# A minibinder against an MGS-like domain: edits at the interface

A proline in a loop of the target lies amid the binding site, with a short helix on one side and an aspartate-bearing strand on the other. The target is an MGS-like domain-containing protein from Actinomycetes, and the binder is a 63-residue helical miniprotein. Nothing here has been assayed: all structures and binding effects are model predictions.

Target sequence: MLAVLAVSEKRNIDTLAVGLLRLGWDVVATEGTQRLLAEAGHTVGAVADLAGAPTLLGGRVKTLTLSVMGGILARDTESDLAEIAEYGIPRIDLVCCNYYVLPEQEAGVDFAGFREKIDIGGPAMLRGAAKNSEHVIPLSDPDDYEGVLKLLEEGGGSPSAVSMSRRLELAEKAFGISAAYDESVRALFRA

Starting binder: SLESMPAYELQIYLVGLLRRQGDEEGLKQAKDLFYAYQAYKIPKAEYKARAIRLIEEAIARHS

Here is the predicted structure of the unmutated complex.
Amino acid sequence: MLAVLAVSEKRNIDTLAVGLLRLGWDVVATEGTQRLLAEAGHTVGAVADLAGAPTLLGGRVKTLTLSVMGGILARDTESDLAEIAEYGIPRIDLVCCNYYVLPEQEAGVDFAGFREKIDIGGPAMLRGAAKNSEHVIPLSDPDDYEGVLKLLEEGGGSPSAVSMSRRLELAEKAFGISAAYDESVRALFRA
Amino acid sequence: SLESMPAYELQIYLVGLLRRQGDEEGLKQAKDLFYAYQAYKIPKAEYKARAIRLIEEAIARHS
């Protein structure tokens, strides 16, 4: 099993990562999340290593790749799993992403700086996982990490331990955070 | 070491090695093995043991 961790809100991410590693999962993270876990004494892989290529365009293209998105969007069908295996794309079983609301534009926000900080890759991964929630566990709320870990532990580390009902609840949250993020970005463009 | 590598990293390394060698039969074996692991037909430990053997055999053919 493989998990991708890409979070701006750091609360409980170490609990999630350690729990998954104890269950025998492989874990990869974005640079900021990977660095935080390393400082806490936990080594995880880099999400960039899934791409088989470096980041592009000064880091603007990190996770929006065929390797990452193919691993997230693959269904549990013979044809999809054979297709991603053909390209050496690892299947992803869990995506944990969150991103914070950008500041309100009230005090002369640097508009070029604001646009550069808009997260595209994180929302794309989370929305992909939520769309494919039948096959990928979509996490976005730090208060859900412990409960999902407990289900996985009780199921011997299998992703099937997380019911379809639970996956749909997590997917609804994921689209909720995505909608709130897009509204905050939209509001800054209108200002 | 190979034993310390996660499964996704072993697969990337194995496929890259076999492509550089032009080993089409080996590539098919590596892809079939990875498919079995990803479809939950074999556990991670079995995948890794077999992937490492394929890596070692490929290295031996070119040494």
């Amino acid at each position: 099993m493989l998990a991708v961790l890409a979070v701006s809100e750091k609360r409980n991410i170490d609990t999630l990562a350690v729990g998954l590693l104890r269950l025998g999962w492989d874990v990869v993270a974005t640079e900021g999340t990977q660095r935080l876990l390393a400082e806490a004494g936990h080594t995880v892989g880099a999400v960039a290593d899934l791409a088989g290529a470096p980041t592009l365009l000064g880091g603007r293209v990190k996770t929006l790749t065929l390797s990452v998105m193919g691993g997230i969007l693959a269904r549990d069908t013979e044809s999809d799993l054979a297709e991603i295996a053909e390209y050496g794309i690892p299947r992803i079983d869990l995506v944990c992403c969150n991103y914070y609301v950008l500041p309100e534009q009230e005090a002369g926000v640097d508009f070029a700086g604001f646009r550069e900080k808009i997260d595209i890759g994180g929302p794309a991964m989370l929305r992909g996982a939520a769309k494919n929630s039948e096959h990928v566990i979509p996490l976005s709320d730090p208060d859900d990490y412990e409960g999902v870990l407990k289900l996985l532990e009780e199921g011997g580390g299998s992703p099937s331990a997380v019911s379809m009902s639970r996956r749909l609840e997590l997917a609804e949250k994921a689209f909720g955070i995505s909608a709130a993020y897009d509204e905050s970005v939209r509001a800054l463009f209108r200002a | 070491s190979l034993e310390s590598m996660p499964a996704y990293e072993l697969q990337i390394y194995l496929v890259g090695l076999l492509r550089r060698q032009g080993d089409e039969e080996g590539l098919k074996q590596a892809k079939d093995l990875f498919y079995a692991y990803q479809a939950y037909k074999i556990p991670k430990a079995e995948y890794k043991a077999r992937a490492i053997r394929l890596i070692e055999e490929a290295i031996a053919r070119h040494s």

Each candidate is made from, and compared with, the best design so far, called the reference. Edits always refer to the binder.

## The tyrosine patches and their surroundings

The first candidate is Y8I+K31R. Binder Tyr8, in helix 1, packs against the target's Leu2, Asp26, Val28, Leu50 and Pro90, while Lys31, in helix 2, forms a salt bridge with target Glu86. The pair is predicted to destabilize the complex greatly, and no reliable pose emerges. Arginine keeps the charge, so losing the broad ring is the likelier cause, although the edits are not separated.

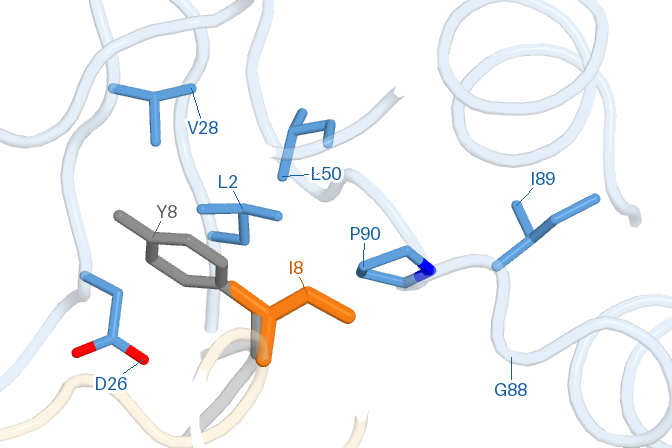
Y8I, laid onto the earlier pose, near target Leu2, Asp26, Leu50 and Pro90; close-ups show the old side chain in gray, the new in orange and target residues in blue. The close-ups each come from a single predicted structure, whose polar contacts are dashed; some don't hold up in repeat predictions, and the text doesn't count them.

E9A+I12P also alters helix 1, where Glu9 has no lasting partner and Ile12 only grazes target Asp49, Leu50 and Gly88. Computed binding goes up, and this candidate becomes the reference. Neither new residue holds a steady contact. Binder Phe34 gains target Gly88 and Ile89, while binder Pro6 and Ala7 lose their hold on target Asp26, so a small shift in seating may be responsible.

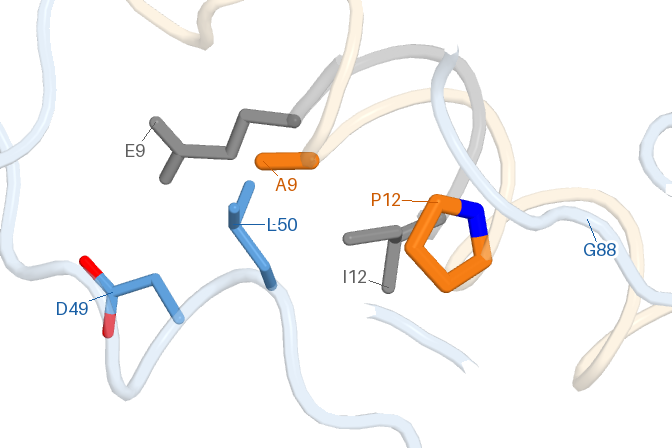
E9A+I12P, with target Asp49, Leu50 and Gly88.

Y35F+Y40F removes two hydroxyls. Binder Tyr35 lies on target Glu78, Leu81 and Ala82; Tyr40, in the loop after helix 2, packs on target Met1 and Arg91 and hydrogen-bonds to Asp93. Binding is predicted to weaken sharply, and the binder cannot be placed with confidence. Phenylalanine cannot make the bond to Asp93, which may explain the loss.

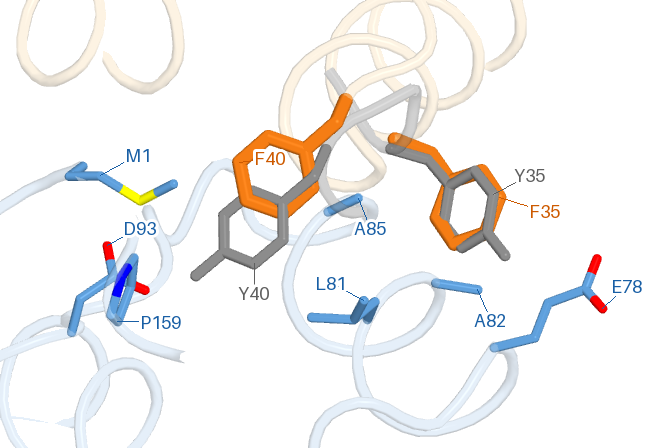
Y35F+Y40F, with target Met1, Glu78, Leu81, Ala82 and Asp93.

## The Asp26 edge and the helix 2 face

K44V replaces a helix 3 lysine that forms a salt bridge with target Asp26 and a hydrogen bond to the backbone of target Gly24. Computed binding drops steeply, leaving no dependable pose. Short, uncharged valine can supply neither interaction, and this lone edit suggests that the lysine anchors one edge of the interface.

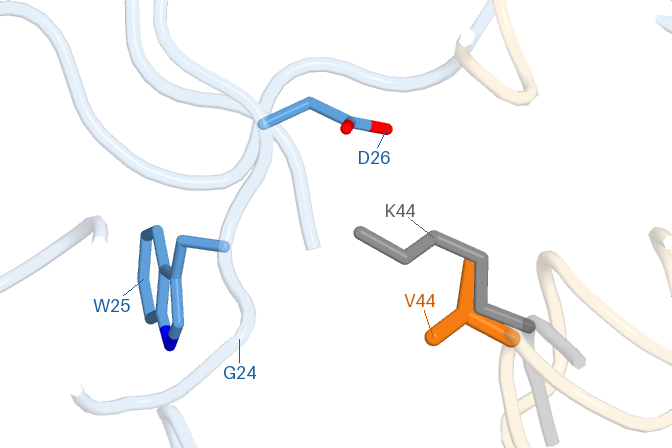
K44V, with target Gly24, Trp25 and Asp26.

Y35G+K44H changes the same lysine along with the binder ring that covers target Glu78, Leu81 and Ala82. The combination is predicted to destabilize the complex severely, and its arrangement is uncertain. Histidine is shorter than lysine and mostly neutral, while glycine offers no side chain and tends to loosen helices. Either could be enough.

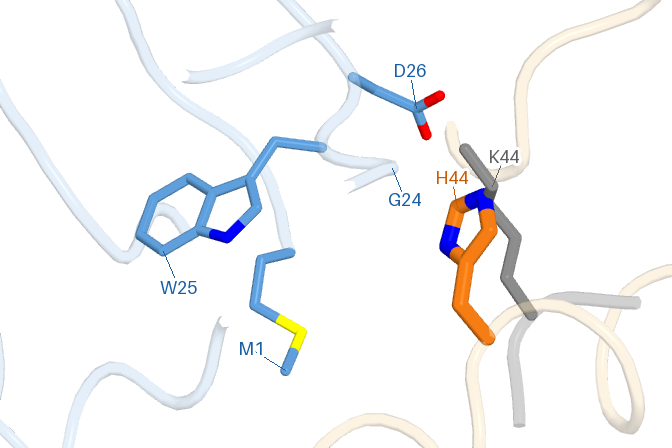
K44H, with target Gly24, Trp25 and Asp26.

In P6A+Y8E, the binder gives up a loop proline that brushes target Asp26 and the tyrosine spanning target Leu2, Val28, Leu50 and Pro90. Computed binding falls a long way, with no credible docking. Glutamate probably suits this spot poorly, bringing negative charge onto a hydrophobic patch next to an aspartate.

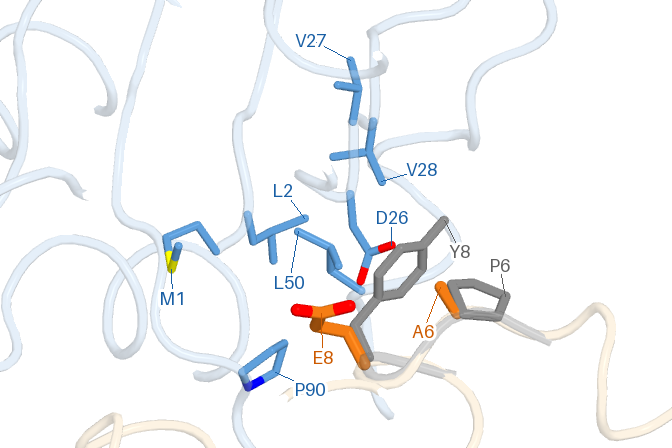
P6A+Y8E, laid onto the earlier pose, with target Leu2, Asp26, Val28 and Pro90.

F34L+K44L substitutes binder Phe34, which rests on target Ala85, Gly88, Ile89 and Pro90, and Lys44, the partner of target Gly24 and Asp26. These edits are predicted to weaken binding. Leu34 keeps only Ala85 and Gly88, and Leu44 finds no stable partner, although binder Tyr8 adds target Asp49. The missing salt bridge is again a plausible cause.

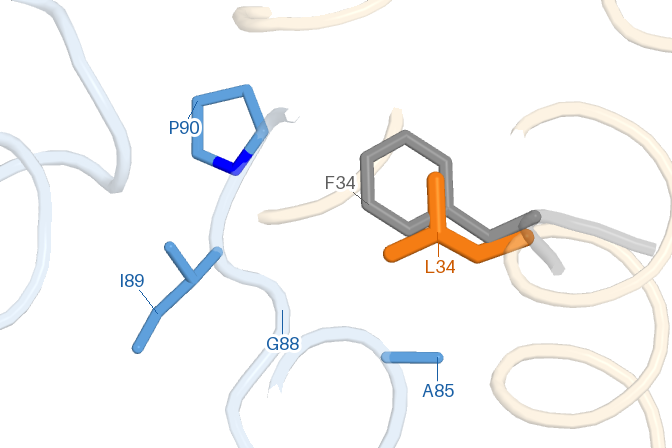
F34L, with target Ala85, Gly88, Ile89 and Pro90.

A39L enlarges a binder residue at the end of helix 2 that just reaches target Leu81. A large predicted destabilization of the complex follows, and no trustworthy pose remains. Leucine may crowd the interface or disturb the binder's turn, but there are no contacts to settle the question.

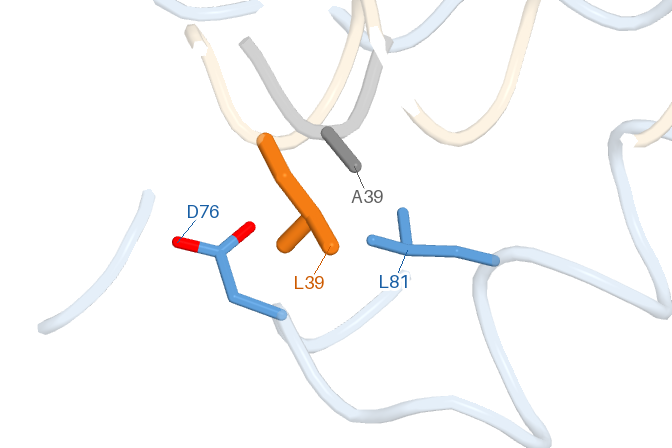
A39L, with target Asp76 and Leu81.

## Along the target from Ala85 to Arg91

F34E puts a charged side chain in place of the binder ring lying over target Ala85, Gly88, Ile89 and Pro90. The edit is predicted to stabilize the complex and is carried forward. Glu34 touches only Ala85, but helix 1 gains contacts: binder Gln11 with target Gly88 and Pro90, and binder Val15 with target Tyr87. Binder Gln38 loses some contact with target Pro90 and Arg91. Removing the ring may let helix 1 settle against the target's loop.

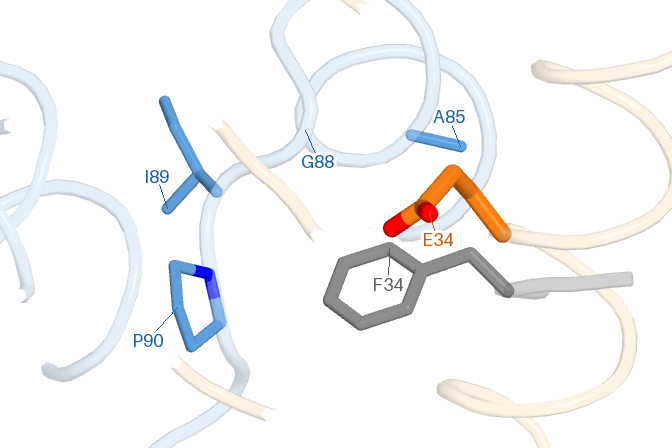
F34E, with target Ala85, Gly88, Ile89 and Pro90.

Next comes P12V+Q38N. Binder Pro12 skims target Tyr87, Gly88 and Pro90; Gln38 packs on target Ile84 and Ala85 and hydrogen-bonds to the backbone of Ala85 and Ile89, with a main-chain bond to Arg91. Computed binding rises, giving a new reference. Val12 packs on target Leu50 and Pro90, and the shorter Asn38 bonds to the backbone of target Ile89 and Arg91. Binder Lys31 and Tyr40 gain packing, though binder Arg19 loses a salt bridge to target Glu86. Better hydrophobic filling and a well-placed amide could both contribute.

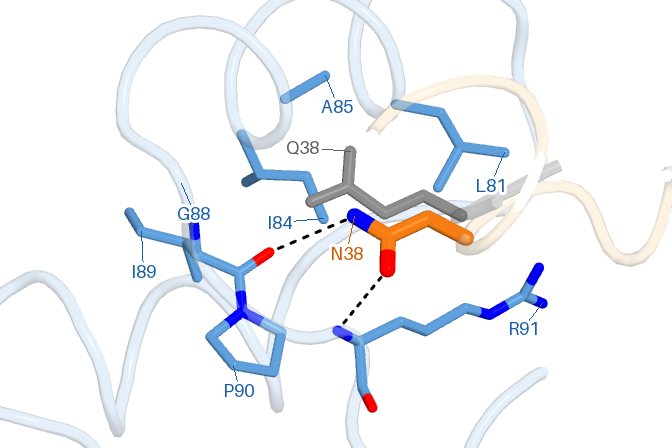
Q38N, with target Ile84, Ala85, Ile89 and Arg91.

P6N+R19Q combines the binder proline near target Asp26 with Arg19, which hydrogen-bonds to the backbone of target Glu86 and packs on Tyr87. The candidate is predicted to weaken binding. Asn6 remains marginal, and Gln19 hardly reaches either of the arginine's partners, suggesting that length and perhaps charge matter at this end of helix 1.

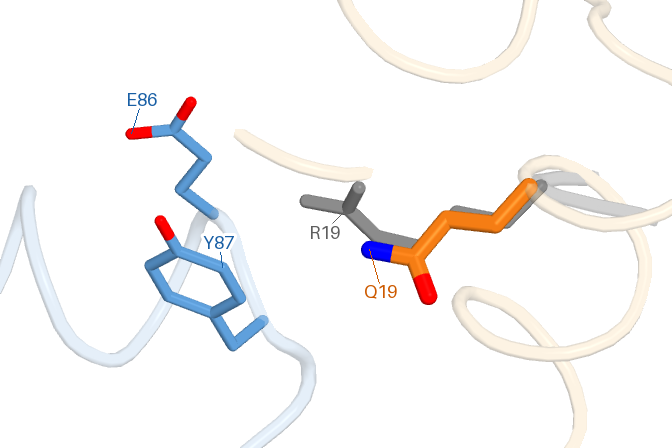
R19Q, with target Glu86 and Tyr87.

Q11S+A39S introduces serines at binder Gln11, which packs on target Pro90, and Ala39, which lightly touches target Leu81 and Arg91. Computed binding goes down. Ser39 keeps the same faint contacts, whereas Ser11 only skirts target Gly88 and Pro90. Poorer coverage of the proline is the more apparent explanation.

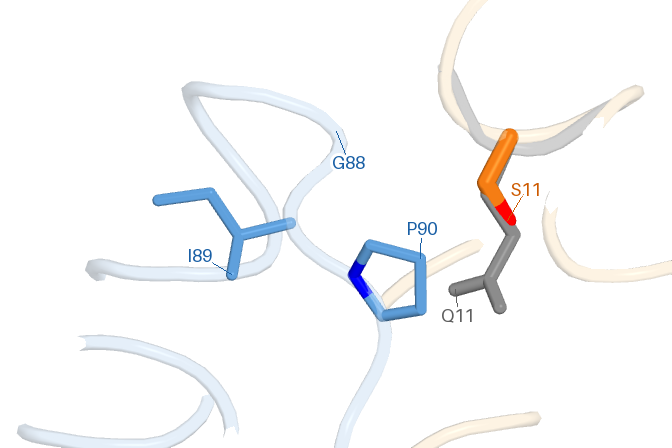
Q11S, with target Gly88, Ile89 and Pro90.

N38I removes the binder amide that bonds to the backbone of target Ile89 and Arg91. Computed binding is essentially unchanged, and the reference keeps asparagine. Ile38 packs on target Leu81, Ile84, Ala85 and Arg91 and retains the main-chain bond to Arg91. Hydrophobic packing appears to make up for the lost side-chain hydrogen bonds.

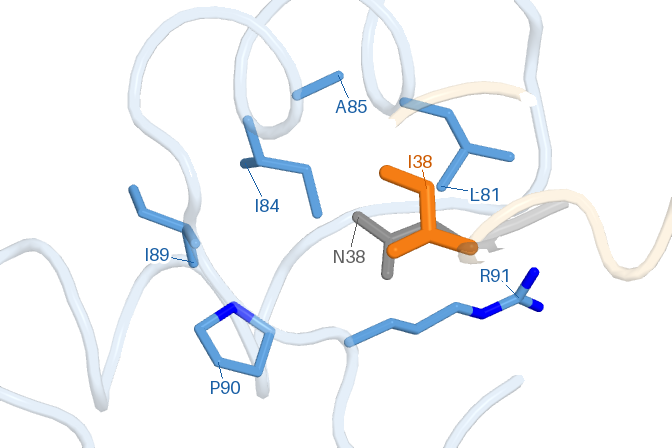
N38I, with target Leu81, Ile84, Ala85 and Arg91.

## Both flanks of the site

E34A+K44V shortens binder Glu34, which sits on target Ala85, and replaces the lysine bound to target Gly24 and Asp26. Binding is predicted to weaken greatly. Ala34 still meets Ala85, but Val44 has no persistent contact, and binder Asn38 loses its side-chain bonds to the target's loop. Since K44V alone was damaging in an earlier reference, it probably accounts for much of this.

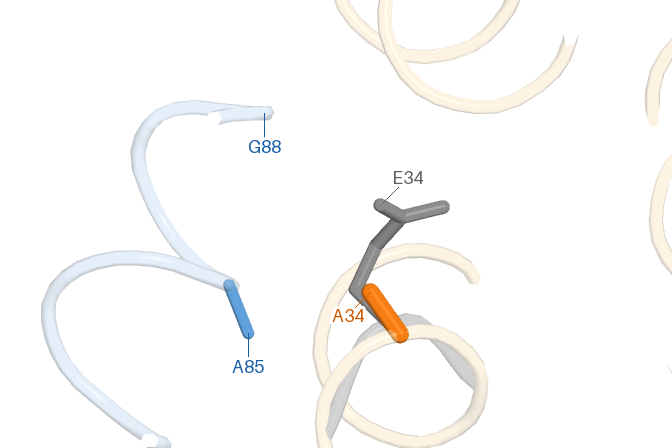
E34A, with target Ala85 and Gly88.

R19S+Y40I changes the binder arginine on target Glu86 and Tyr87 and the tyrosine that packs on target Met1, Arg91 and Asp93 while bonding to the last. The pair is predicted to destabilize the complex markedly. Ser19 loses steady contact, and Ile40 merely brushes target Met1, Asp93 and Pro159. Two separate anchors seem to be released together.

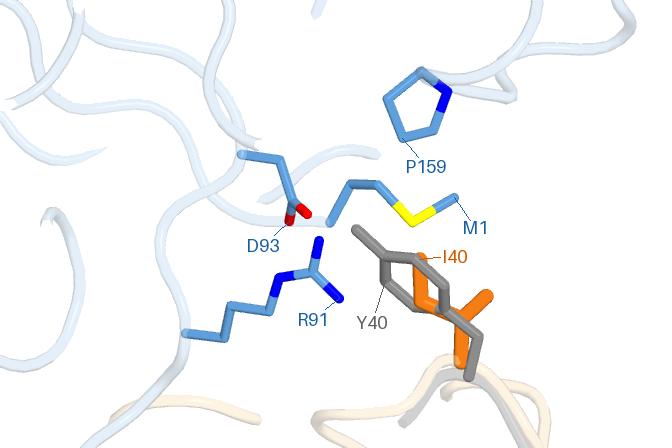
Y40I, with target Met1, Arg91, Asp93 and Pro159.

E34L+Y35F edits neighbors in helix 2, the first touching target Ala85 and the second target Glu78, Leu81 and Ala82. Computed binding declines. Phe35 preserves the tyrosine's contacts, while Leu34 extends to target Gly88 and Ile89. Binder Val12 and Val15 lose their packing on the target's loop region, and the starting contacts of binder Pro6 and Ala7 with target Asp26 return. As with phenylalanine, hydrophobic bulk at 34 may keep helix 1 from settling, though the lost hydroxyl cannot be excluded.

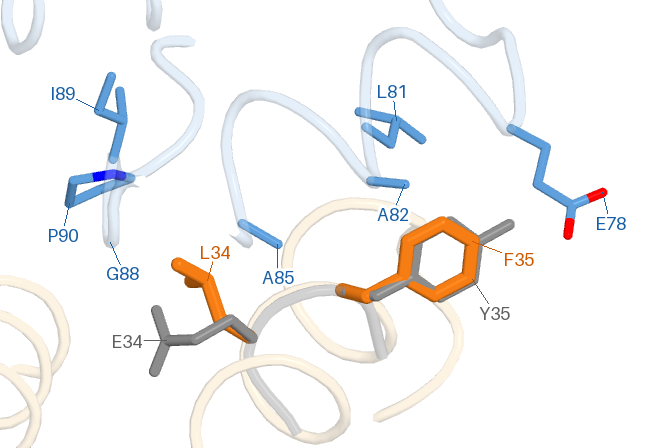
E34L+Y35F, with target Glu78, Leu81, Ala85, Gly88 and Ile89.

Q11M+V15R replaces binder Gln11, on target Pro90, and Val15, on target Tyr87 and Gly88. The result is a predicted weakening of binding. Arg15 bonds to the backbone of target Ala85 and Glu86, but Met11 makes no steady contact. Binder Tyr8 and Val12 leave target Pro90, and binder Arg19 loses its bond to target Glu86. The new hydrogen bonds apparently fail to offset the displaced packing.

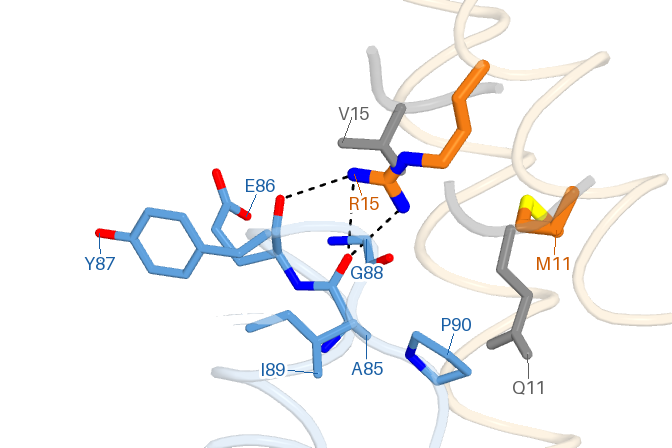
Q11M+V15R, with target Ala85, Glu86, Tyr87, Gly88 and Pro90.

Y8I+Y40H exchanges the binder tyrosine on the target's Leu2, Asp26, Val28, Leu50 and Pro90 patch and the one against target Met1, Arg91 and Asp93. Computed binding goes down substantially. Ile8 retains every partner but Asp26; His40 keeps Met1 and the bond to Asp93 but loses the packing on Arg91 and Asp93. Smaller side chains probably cover these surfaces less well, although the modest contact changes do not fully explain so large a drop.

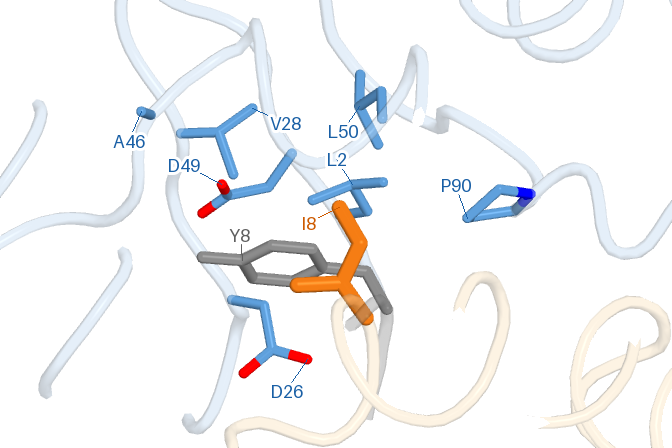
Y8I, with target Leu2, Asp26, Val28, Leu50 and Pro90.

## The interface as a whole

The best design is the reference reached with P12V+Q38N. Relative to the start it carries E9A+I12V+F34E+Q38N, which together are predicted to strengthen binding greatly, with a confidently modelled interface.

Final binder: SLESMPAYALQVYLVGLLRRQGDEEGLKQAKDLEYAYNAYKIPKAEYKARAIRLIEEAIARHS

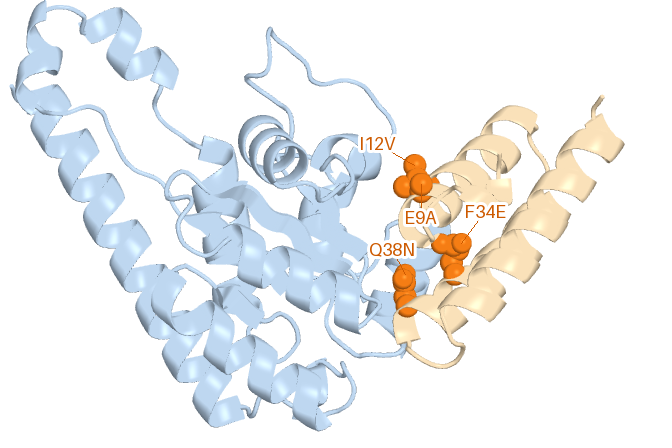
The final complex, with the target in pale blue, the binder in pale orange and side chains that differ from the start as orange spheres.

The predictions favor a binder that surrounds target Pro90 and holds both flanks. Lysine at binder position 44 supplies the reach and charge for target Asp26 and Gly24. Tyrosine at 8 covers the target's Leu2, Val28 and Leu50 patch, tyrosine at 40 joins packing with a bond to target Asp93, and an aromatic ring at 35 covers target Leu81. Along helix 1, Gln11, Val12 and Val15 fit against target Tyr87 to Pro90, and the long Arg19 reaches the backbone of target Glu86. Much of this evidence comes from paired edits, so individual contributions remain uncertain.

Binder position 38 accepts either asparagine for hydrogen bonding or isoleucine for packing, and glutamate is favored over phenylalanine at 34. The predictions argue against hydrophobic bulk at 34, a large side chain at 39, smaller replacements for Tyr8 or Tyr40, and loss of the positive charge at 44.